Nanobody variants against a Spirosomataceae VapC family toxin

Target, a type II toxin-antitoxin system VapC family toxin: MIYFDTDVLINYLIEQDSVKNQKAIQLYQEASKNGVFFCSLLCLQEAAFVLARLKVSANDIKTMVDGLMTSQTVNYDVVNYRRAIELARKIGFQNINDCIHTALAETHCKELYTFNQSDFKKIQKHTQLK

Starting nanobody: QVQLQESGGGLVQPGGSLRLSCAASGRILSPEVMGWFRQAPGKGREFVASIDSTGSRTDYTDSVKGRFTISRDNAKNTMYLQMNNLKPEDTATYYCARALFPDGIIKESDVDHWGQGTQVTVSS

The predicted pose of the binder on its target:
Amino acid sequence: MIYFDTDVLINYLIEQDSVKNQKAIQLYQEASKNGVFFCSLLCLQEAAFVLARLKVSANDIKTMVDGLMTSQTVNYDVVNYRRAIELARKIGFQNINDCIHTALAETHCKELYTFNQSDFKKIQKHTQLK
Amino acid sequence: QVQLQESGGGLVQPGGSLRLSCAASGRILSPEVMGWFRQAPGKGREFVASIDSTGSRTDYTDSVKGRFTISRDNAKNTMYLQMNNLKPEDTATYYCARALFPDGIIKESDVDHWGQGTQVTVSS
Repeated sequence: MIYFDTDVLINYLIEQDSVKNQKAIQLYQEASKNGVFFCSLLCLQEAAFVLARLKVSANDIKTMVDGLMTSQTVNYDVVNYRRAIELARKIGFQNINDCIHTALAETHCKELYTFNQSDFKKIQKHTQLK
Repeated sequence: QVQLQESGGGLVQPGGSLRLSCAASGRILSPEVMGWFRQAPGKGREFVASIDSTGSRTDYTDSVKGRFTISRDNAKNTMYLQMNNLKPEDTATYYCARALFPDGIIKESDVDHWGQGTQVTVSS
């Protein structure tokens, strides 16, 4: 399974940066075809908020987040949260959501896709994810 | 909300050609599929053709294959239907349609936005 962070999902769903949008489309189509696409309810929650700020209609937001759900979509649990807290203790609690994404990816996935390299460079030192 | 506006309908003789356009407002959403449906008088609305957001995947109903070509220009957020070798059976109101995350070929029930329709009449 491959964890798609919220930034990659947003760049898939709607074009803001043409290069990132084209890359995200390619990544999503390949992962979905191969049955390895993964995102969490935290990803969908964050995506819904950002899409609303980008003026996407409520009905379109609902359809898109519902369409990204799979039988593998999960929320984080106490074990994931404790792992995220340990990561945040090392890199800073201002990144707590990225730490939760990382903890979920460690549990369910082998890879994490992101376009936000600056935030995830700090986390990469403390995880075996790609 | 996305708004869809068709144009290009008209009266044409059998064997003639028309090109329909559908201008869409707003941003392109990658899970979208756009398409054309048509409705002849006294009949239900039927699928004609569809195209995905990238333009790479197209579907056609059997009766129009080889005669109609769907395309899109994403810089203009506009979809086209080139209709060649028109027959009287193609006479209908043609509707632009949009669906998100459809399962397979789009059905009328998958459509969340419709255009107002443009009349195509094939008659001598």

The target site comprised helical residues Tyr12, Leu13, Asn21, Ile25, Asp60, Thr63, Met64, Gly67 and Leu68 and loop residues Ile14, Lys55, Val56 and Ser57. The nanobody, numbered sequentially along its chain, met it mainly through CDR1 and CDR3. Every structure and binding outcome here was predicted, not measured. Each variant was compared with the parent sequence, the best design up to that point.

Changing phenylalanine 101 to methionine in CDR3 improved the modelled interface. The ring had rested against target Met64, Gly67 and Leu68. Methionine kept those contacts and added Thr63, while binder Leu100 gained Met64. A flexible chain probably followed this helical surface better than a rigid ring. Met101 was carried forward.

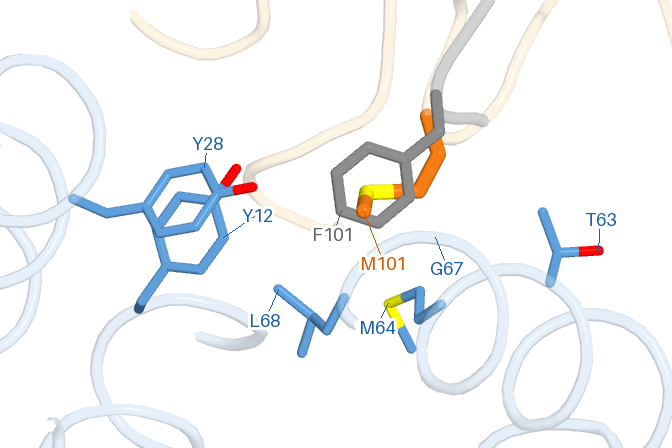
Phenylalanine 101 to methionine near target Thr63, Met64, Gly67 and Leu68, with the old side chain gray, the new one orange and the target blue. Throughout, dashed lines are the polar contacts of just the one model drawn; the description keeps to bonds found in a majority of the models.

Serine 30 to threonine in CDR1, with aspartate 103 to lysine in CDR3, gave an expected stronger binder. Like serine, threonine lay against target Tyr12, Leu13 and Ile25 and hydrogen-bonded to Asn21 and the Tyr12 backbone, while its own backbone bonded to that of Leu13. Position 103 had no stable contact either way, and binder Thr54 lost its packing against target Ile25. The contacts did not explain the gain or apportion it. Both edits entered the parent sequence.

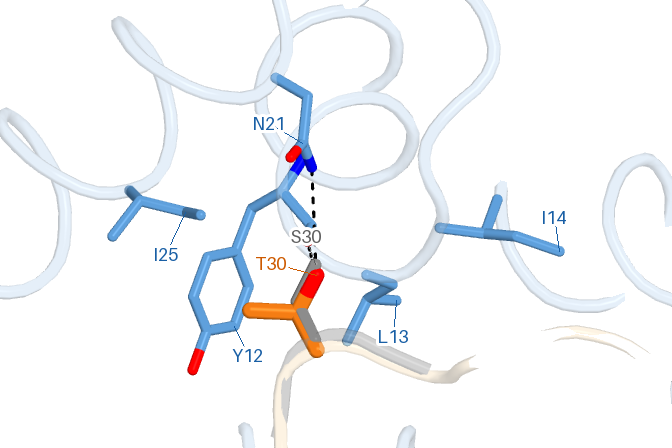
Serine 30 to threonine beside target Tyr12, Leu13, Asn21 and Ile25.

Arginine 98 to lysine in CDR3 was computed to be strongly unfavorable. Arginine had formed a salt bridge with target Asp60, whereas lysine held no lasting contact. Positive charge alone was apparently insufficient without arginine's reach and broad guanidinium group. Arg98 stayed.

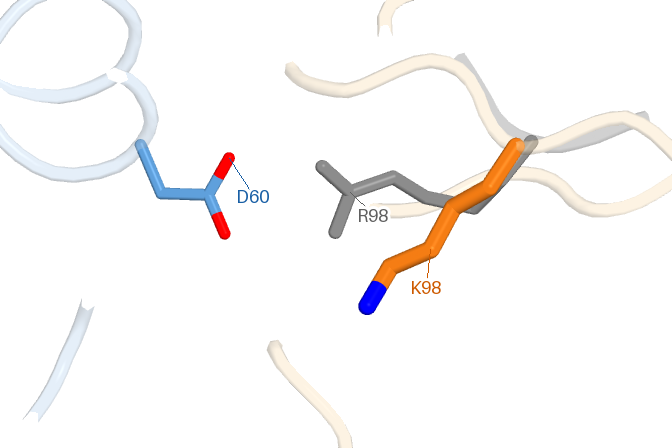
Arginine 98 to lysine near target Asp60.

With leucine 29 to methionine and proline 31 to threonine, both in CDR1, the modelled interface deteriorated sharply. Met29 kept target Ile14 and Val56 but lost Asp60 and Met64, and Thr31 traded proline's contacts with Leu13 and Met64 for Tyr12. Losing hold of Met64, or losing proline's rigidity, may have been responsible. Neither edit was kept.

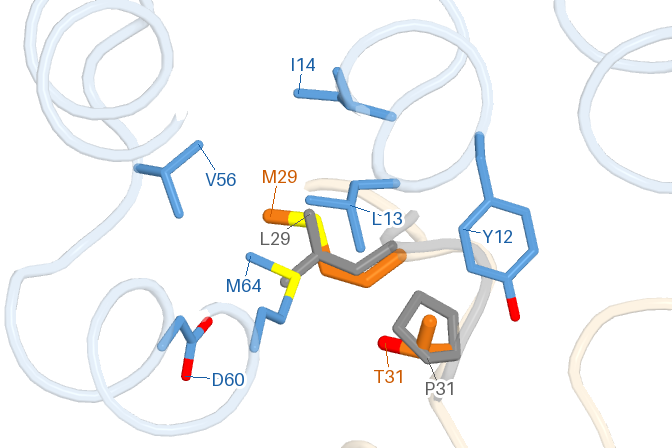
Leucine 29 to methionine and proline 31 to threonine among target Tyr12, Leu13, Ile14 and Met64.

Arginine 27 to leucine and leucine 29 to phenylalanine, both in CDR1, left predicted binding about the same. Leu27 only grazed target Ile14 and Val56, where arginine had leaned on Ile14. Phe29 retained all of leucine's partners (Ile14, Val56, Asp60 and Met64), suggesting room for a larger hydrophobic group. The parent sequence was unchanged.

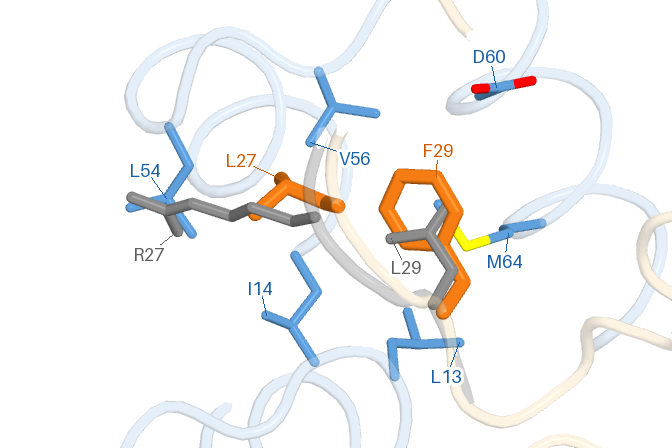
Arginine 27 to leucine and leucine 29 to phenylalanine near target Ile14, Val56 and Met64.

Pairing arginine 27 to tyrosine with arginine 98 to serine produced a much weaker expected binder. No reliable pose emerged, so the new contacts could not be read. Serine could not have replaced the salt bridge to target Asp60, a plausible cause. The variant was dropped.

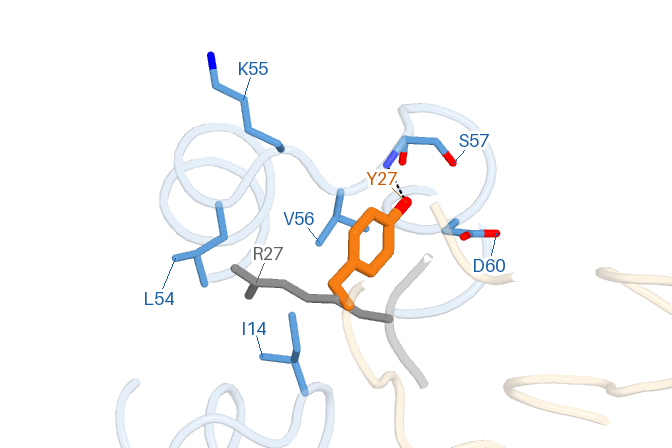
Arginine 27 to tyrosine near target Ile14, Val56, Ser57 and Asp60.

Arginine 27 to tyrosine alone was computed to be favorable. In place of arginine's contact with target Ile14, tyrosine packed against Val56 and Asp60 and hydrogen-bonded to Asp60 and to Ser57, including its backbone. A ring tipped with a hydroxyl appeared to suit this partly greasy, partly polar edge, which pointed to Ser98 as the previous variant's problem. Tyr27 joined the parent sequence.

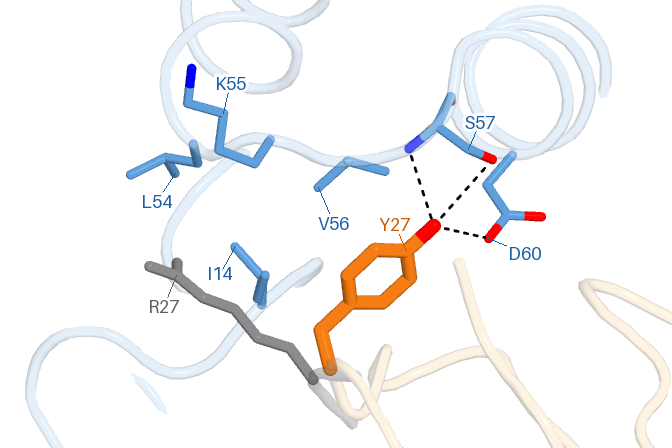
Arginine 27 to tyrosine beside target Val56, Ser57 and Asp60.

The edits leucine 29 to histidine and threonine 30 to aspartate made the modelled interface far worse. The variant could not be placed with confidence. It put a polar ring where leucine had met target Ile14, Val56 and Met64, and a charge where threonine had met Tyr12, Leu13 and Ile25. Either could have been costly to bury, and both were discarded.

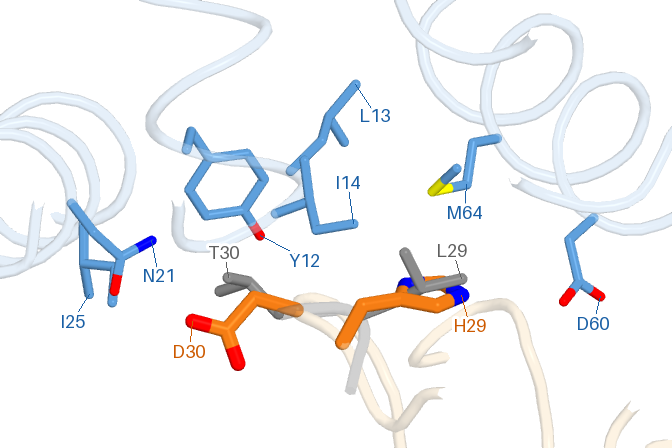
Leucine 29 to histidine and threonine 30 to aspartate, laid onto the parent's pose near target Tyr12, Leu13, Ile14 and Met64.

Leucine 29 to glycine, with threonine 54 to serine in CDR2, was also computed to be highly unfavorable. Again the pose was uncertain. Thr54 had only brushed target Ile25, so the likelier cause was removing the leucine side chain that spanned Ile14, Val56, Asp60 and Met64, though this was not isolated. The parent sequence stood.

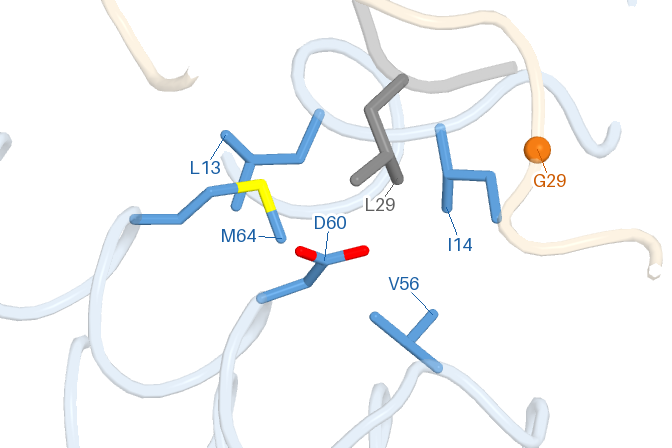
Leucine 29 to glycine, laid onto the parent's pose near target Ile14, Val56, Asp60 and Met64.

A variant combining arginine 98 to lysine with methionine 101 to phenylalanine was expected to bind far more weakly. The salt bridge to target Asp60 vanished again, and Phe101 exchanged Thr63 for Leu13. Binder Leu29 lost target Val56 and Asp60. A new hydrogen bond from binder His113 to Asp60 apparently did not compensate. Both edits were rejected, in keeping with their separate comparisons.

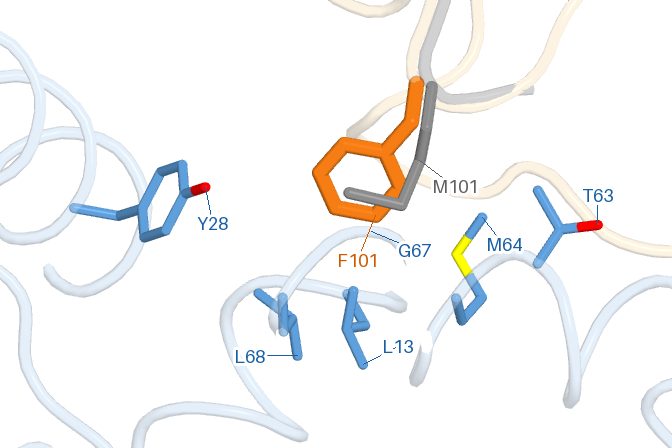
Methionine 101 to phenylalanine near target Leu13, Thr63, Met64 and Leu68.

After tyrosine 27 to asparagine and isoleucine 28 to valine in CDR1, the modelled interface deteriorated. Asn27 touched target Ile14 but made none of tyrosine's contacts with Val56, Ser57 and Asp60, probably being too short. Position 28 stayed peripheral, so the loss more likely arose at 27. Neither edit was retained.

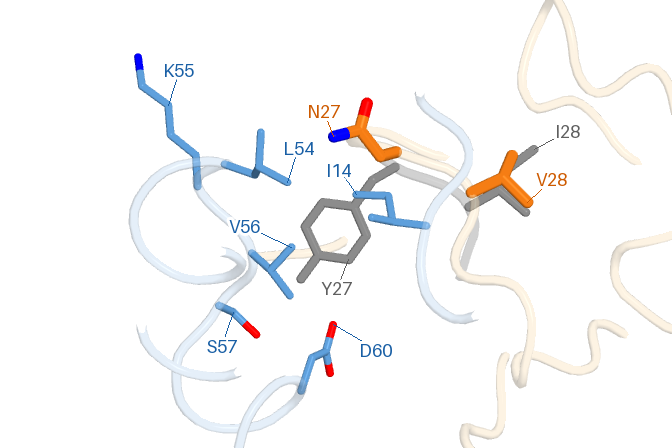
Tyrosine 27 to asparagine and isoleucine 28 to valine near target Ile14, Val56, Ser57 and Asp60.

Aspartate 112 to arginine in CDR3 yielded an expected weaker binder. Aspartate had sat close to the like-charged target Asp60, and arginine removed that pairing and hydrogen-bonded to Thr63. These contacts did not account for the decline, although a positive charge might have disturbed binder Arg98. Asp112 remained.

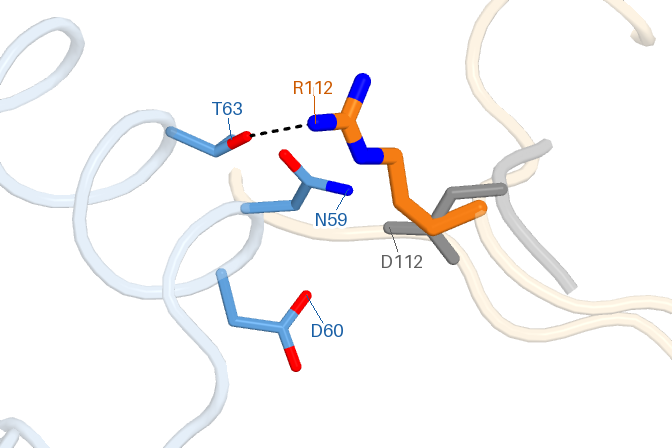
Aspartate 112 to arginine near target Asp60 and Thr63.

Tyrosine 27 to arginine together with aspartate 112 to tyrosine was computed to be very unfavorable. Arg27 returned to target Ile14, giving up Val56, Ser57 and Asp60, while Tyr112 hydrogen-bonded to Asp60. Reversing the earlier gain at 27 probably contributed, and the share of Tyr112 was unknown. The pair was set aside.

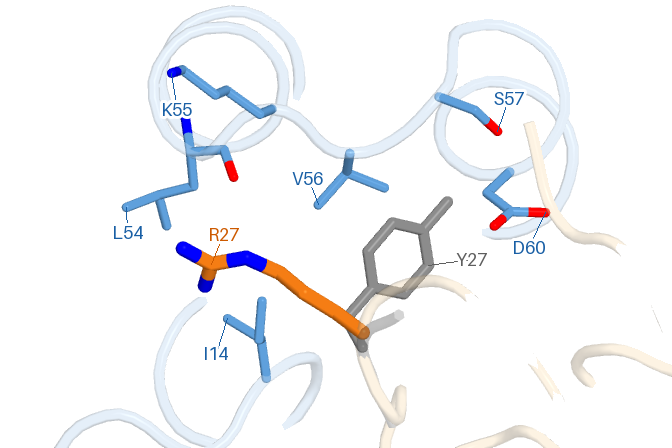
Tyrosine 27 to arginine near target Ile14, Val56, Ser57 and Asp60.

Threonine 30 to arginine caused a large deterioration in the modelled interface. No dependable pose was found. A long, charged side chain probably could not fit where threonine had nestled among target Tyr12, Leu13 and Ile25. Thr30 was kept.

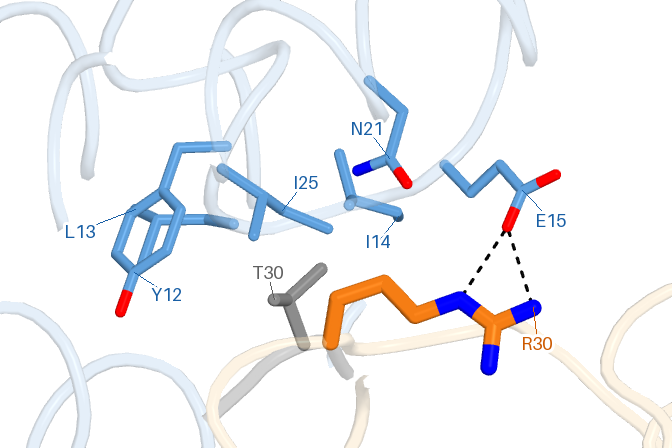
Threonine 30 to arginine among target Tyr12, Leu13 and Ile25.

Threonine 30 to tyrosine likewise gave a much weaker expected binder. Tyrosine kept the backbone bond to target Leu13, touched Tyr12 and Ile25, and hydrogen-bonded to Gln29. However, it lost the Leu13 packing and the bond to the Tyr12 backbone, and binder Leu29 slipped off target Val56. The ring may have displaced the loop, and it was not adopted.

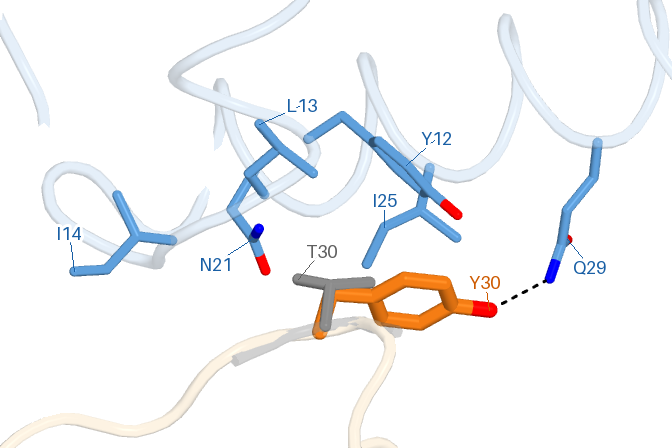
Threonine 30 to tyrosine near target Tyr12, Leu13, Ile25 and Gln29.

Changing tyrosine 27 to arginine and methionine 101 to phenylalanine was computed to be markedly unfavorable. Arg27 again traded the contacts around target Ser57 for Ile14, Phe101 swapped Thr63 for Leu13, and binder Leu100 lost target Met64. Both edits undid earlier gains, so both probably contributed. The parent sequence was retained.

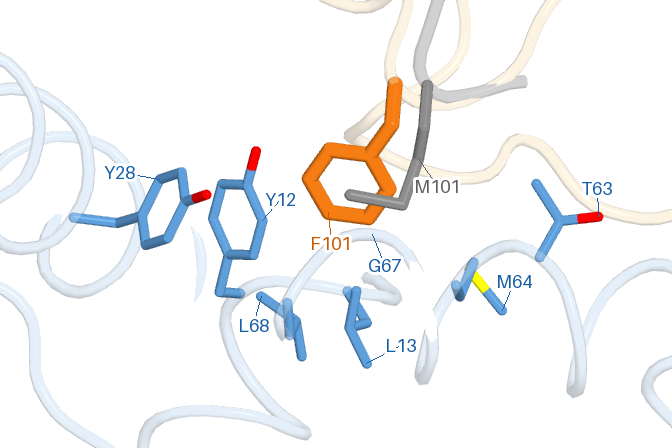
Methionine 101 to phenylalanine beside target Leu13, Thr63, Met64 and Leu68.

The best design overall carried Tyr27, Thr30, Met101 and Lys103. Its modelled interface was confident, and it was expected to be a far stronger binder than the starting nanobody.

Final sequence: QVQLQESGGGLVQPGGSLRLSCAASGYILTPEVMGWFRQAPGKGREFVASIDSTGSRTDYTDSVKGRFTISRDNAKNTMYLQMNNLKPEDTATYYCARALMPKGIIKESDVDHWGQGTQVTVSS

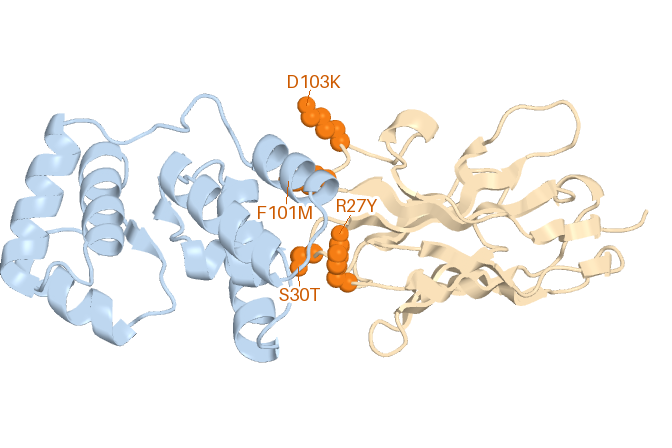
The final complex, with the target pale blue, the binder pale orange and side chains differing from the start as orange spheres.

In CDR1, the predictions favored tyrosine at 27 to reach target Val56, Ser57 and Asp60, and a substantial hydrophobic residue at 29, leucine or possibly phenylalanine, between Ile14 and Met64. Position 30 suited a small hydroxyl-bearing residue that bonded to the Tyr12 backbone, with binder Pro31 resting on target Leu13 and Met64. In CDR3, they favored arginine at 98 for the salt bridge to target Asp60, and methionine at 101, alongside binder Leu100, to cover the helix from Thr63 to Leu68.

The predictions argued against replacing Arg98, even with lysine, against bulk at 30 and against phenylalanine at 101. With less certainty, since those edits came in pairs, they disfavored glycine or a polar residue at 29. They also gave no support to replacing binder Asp112, despite its closeness to target Asp60.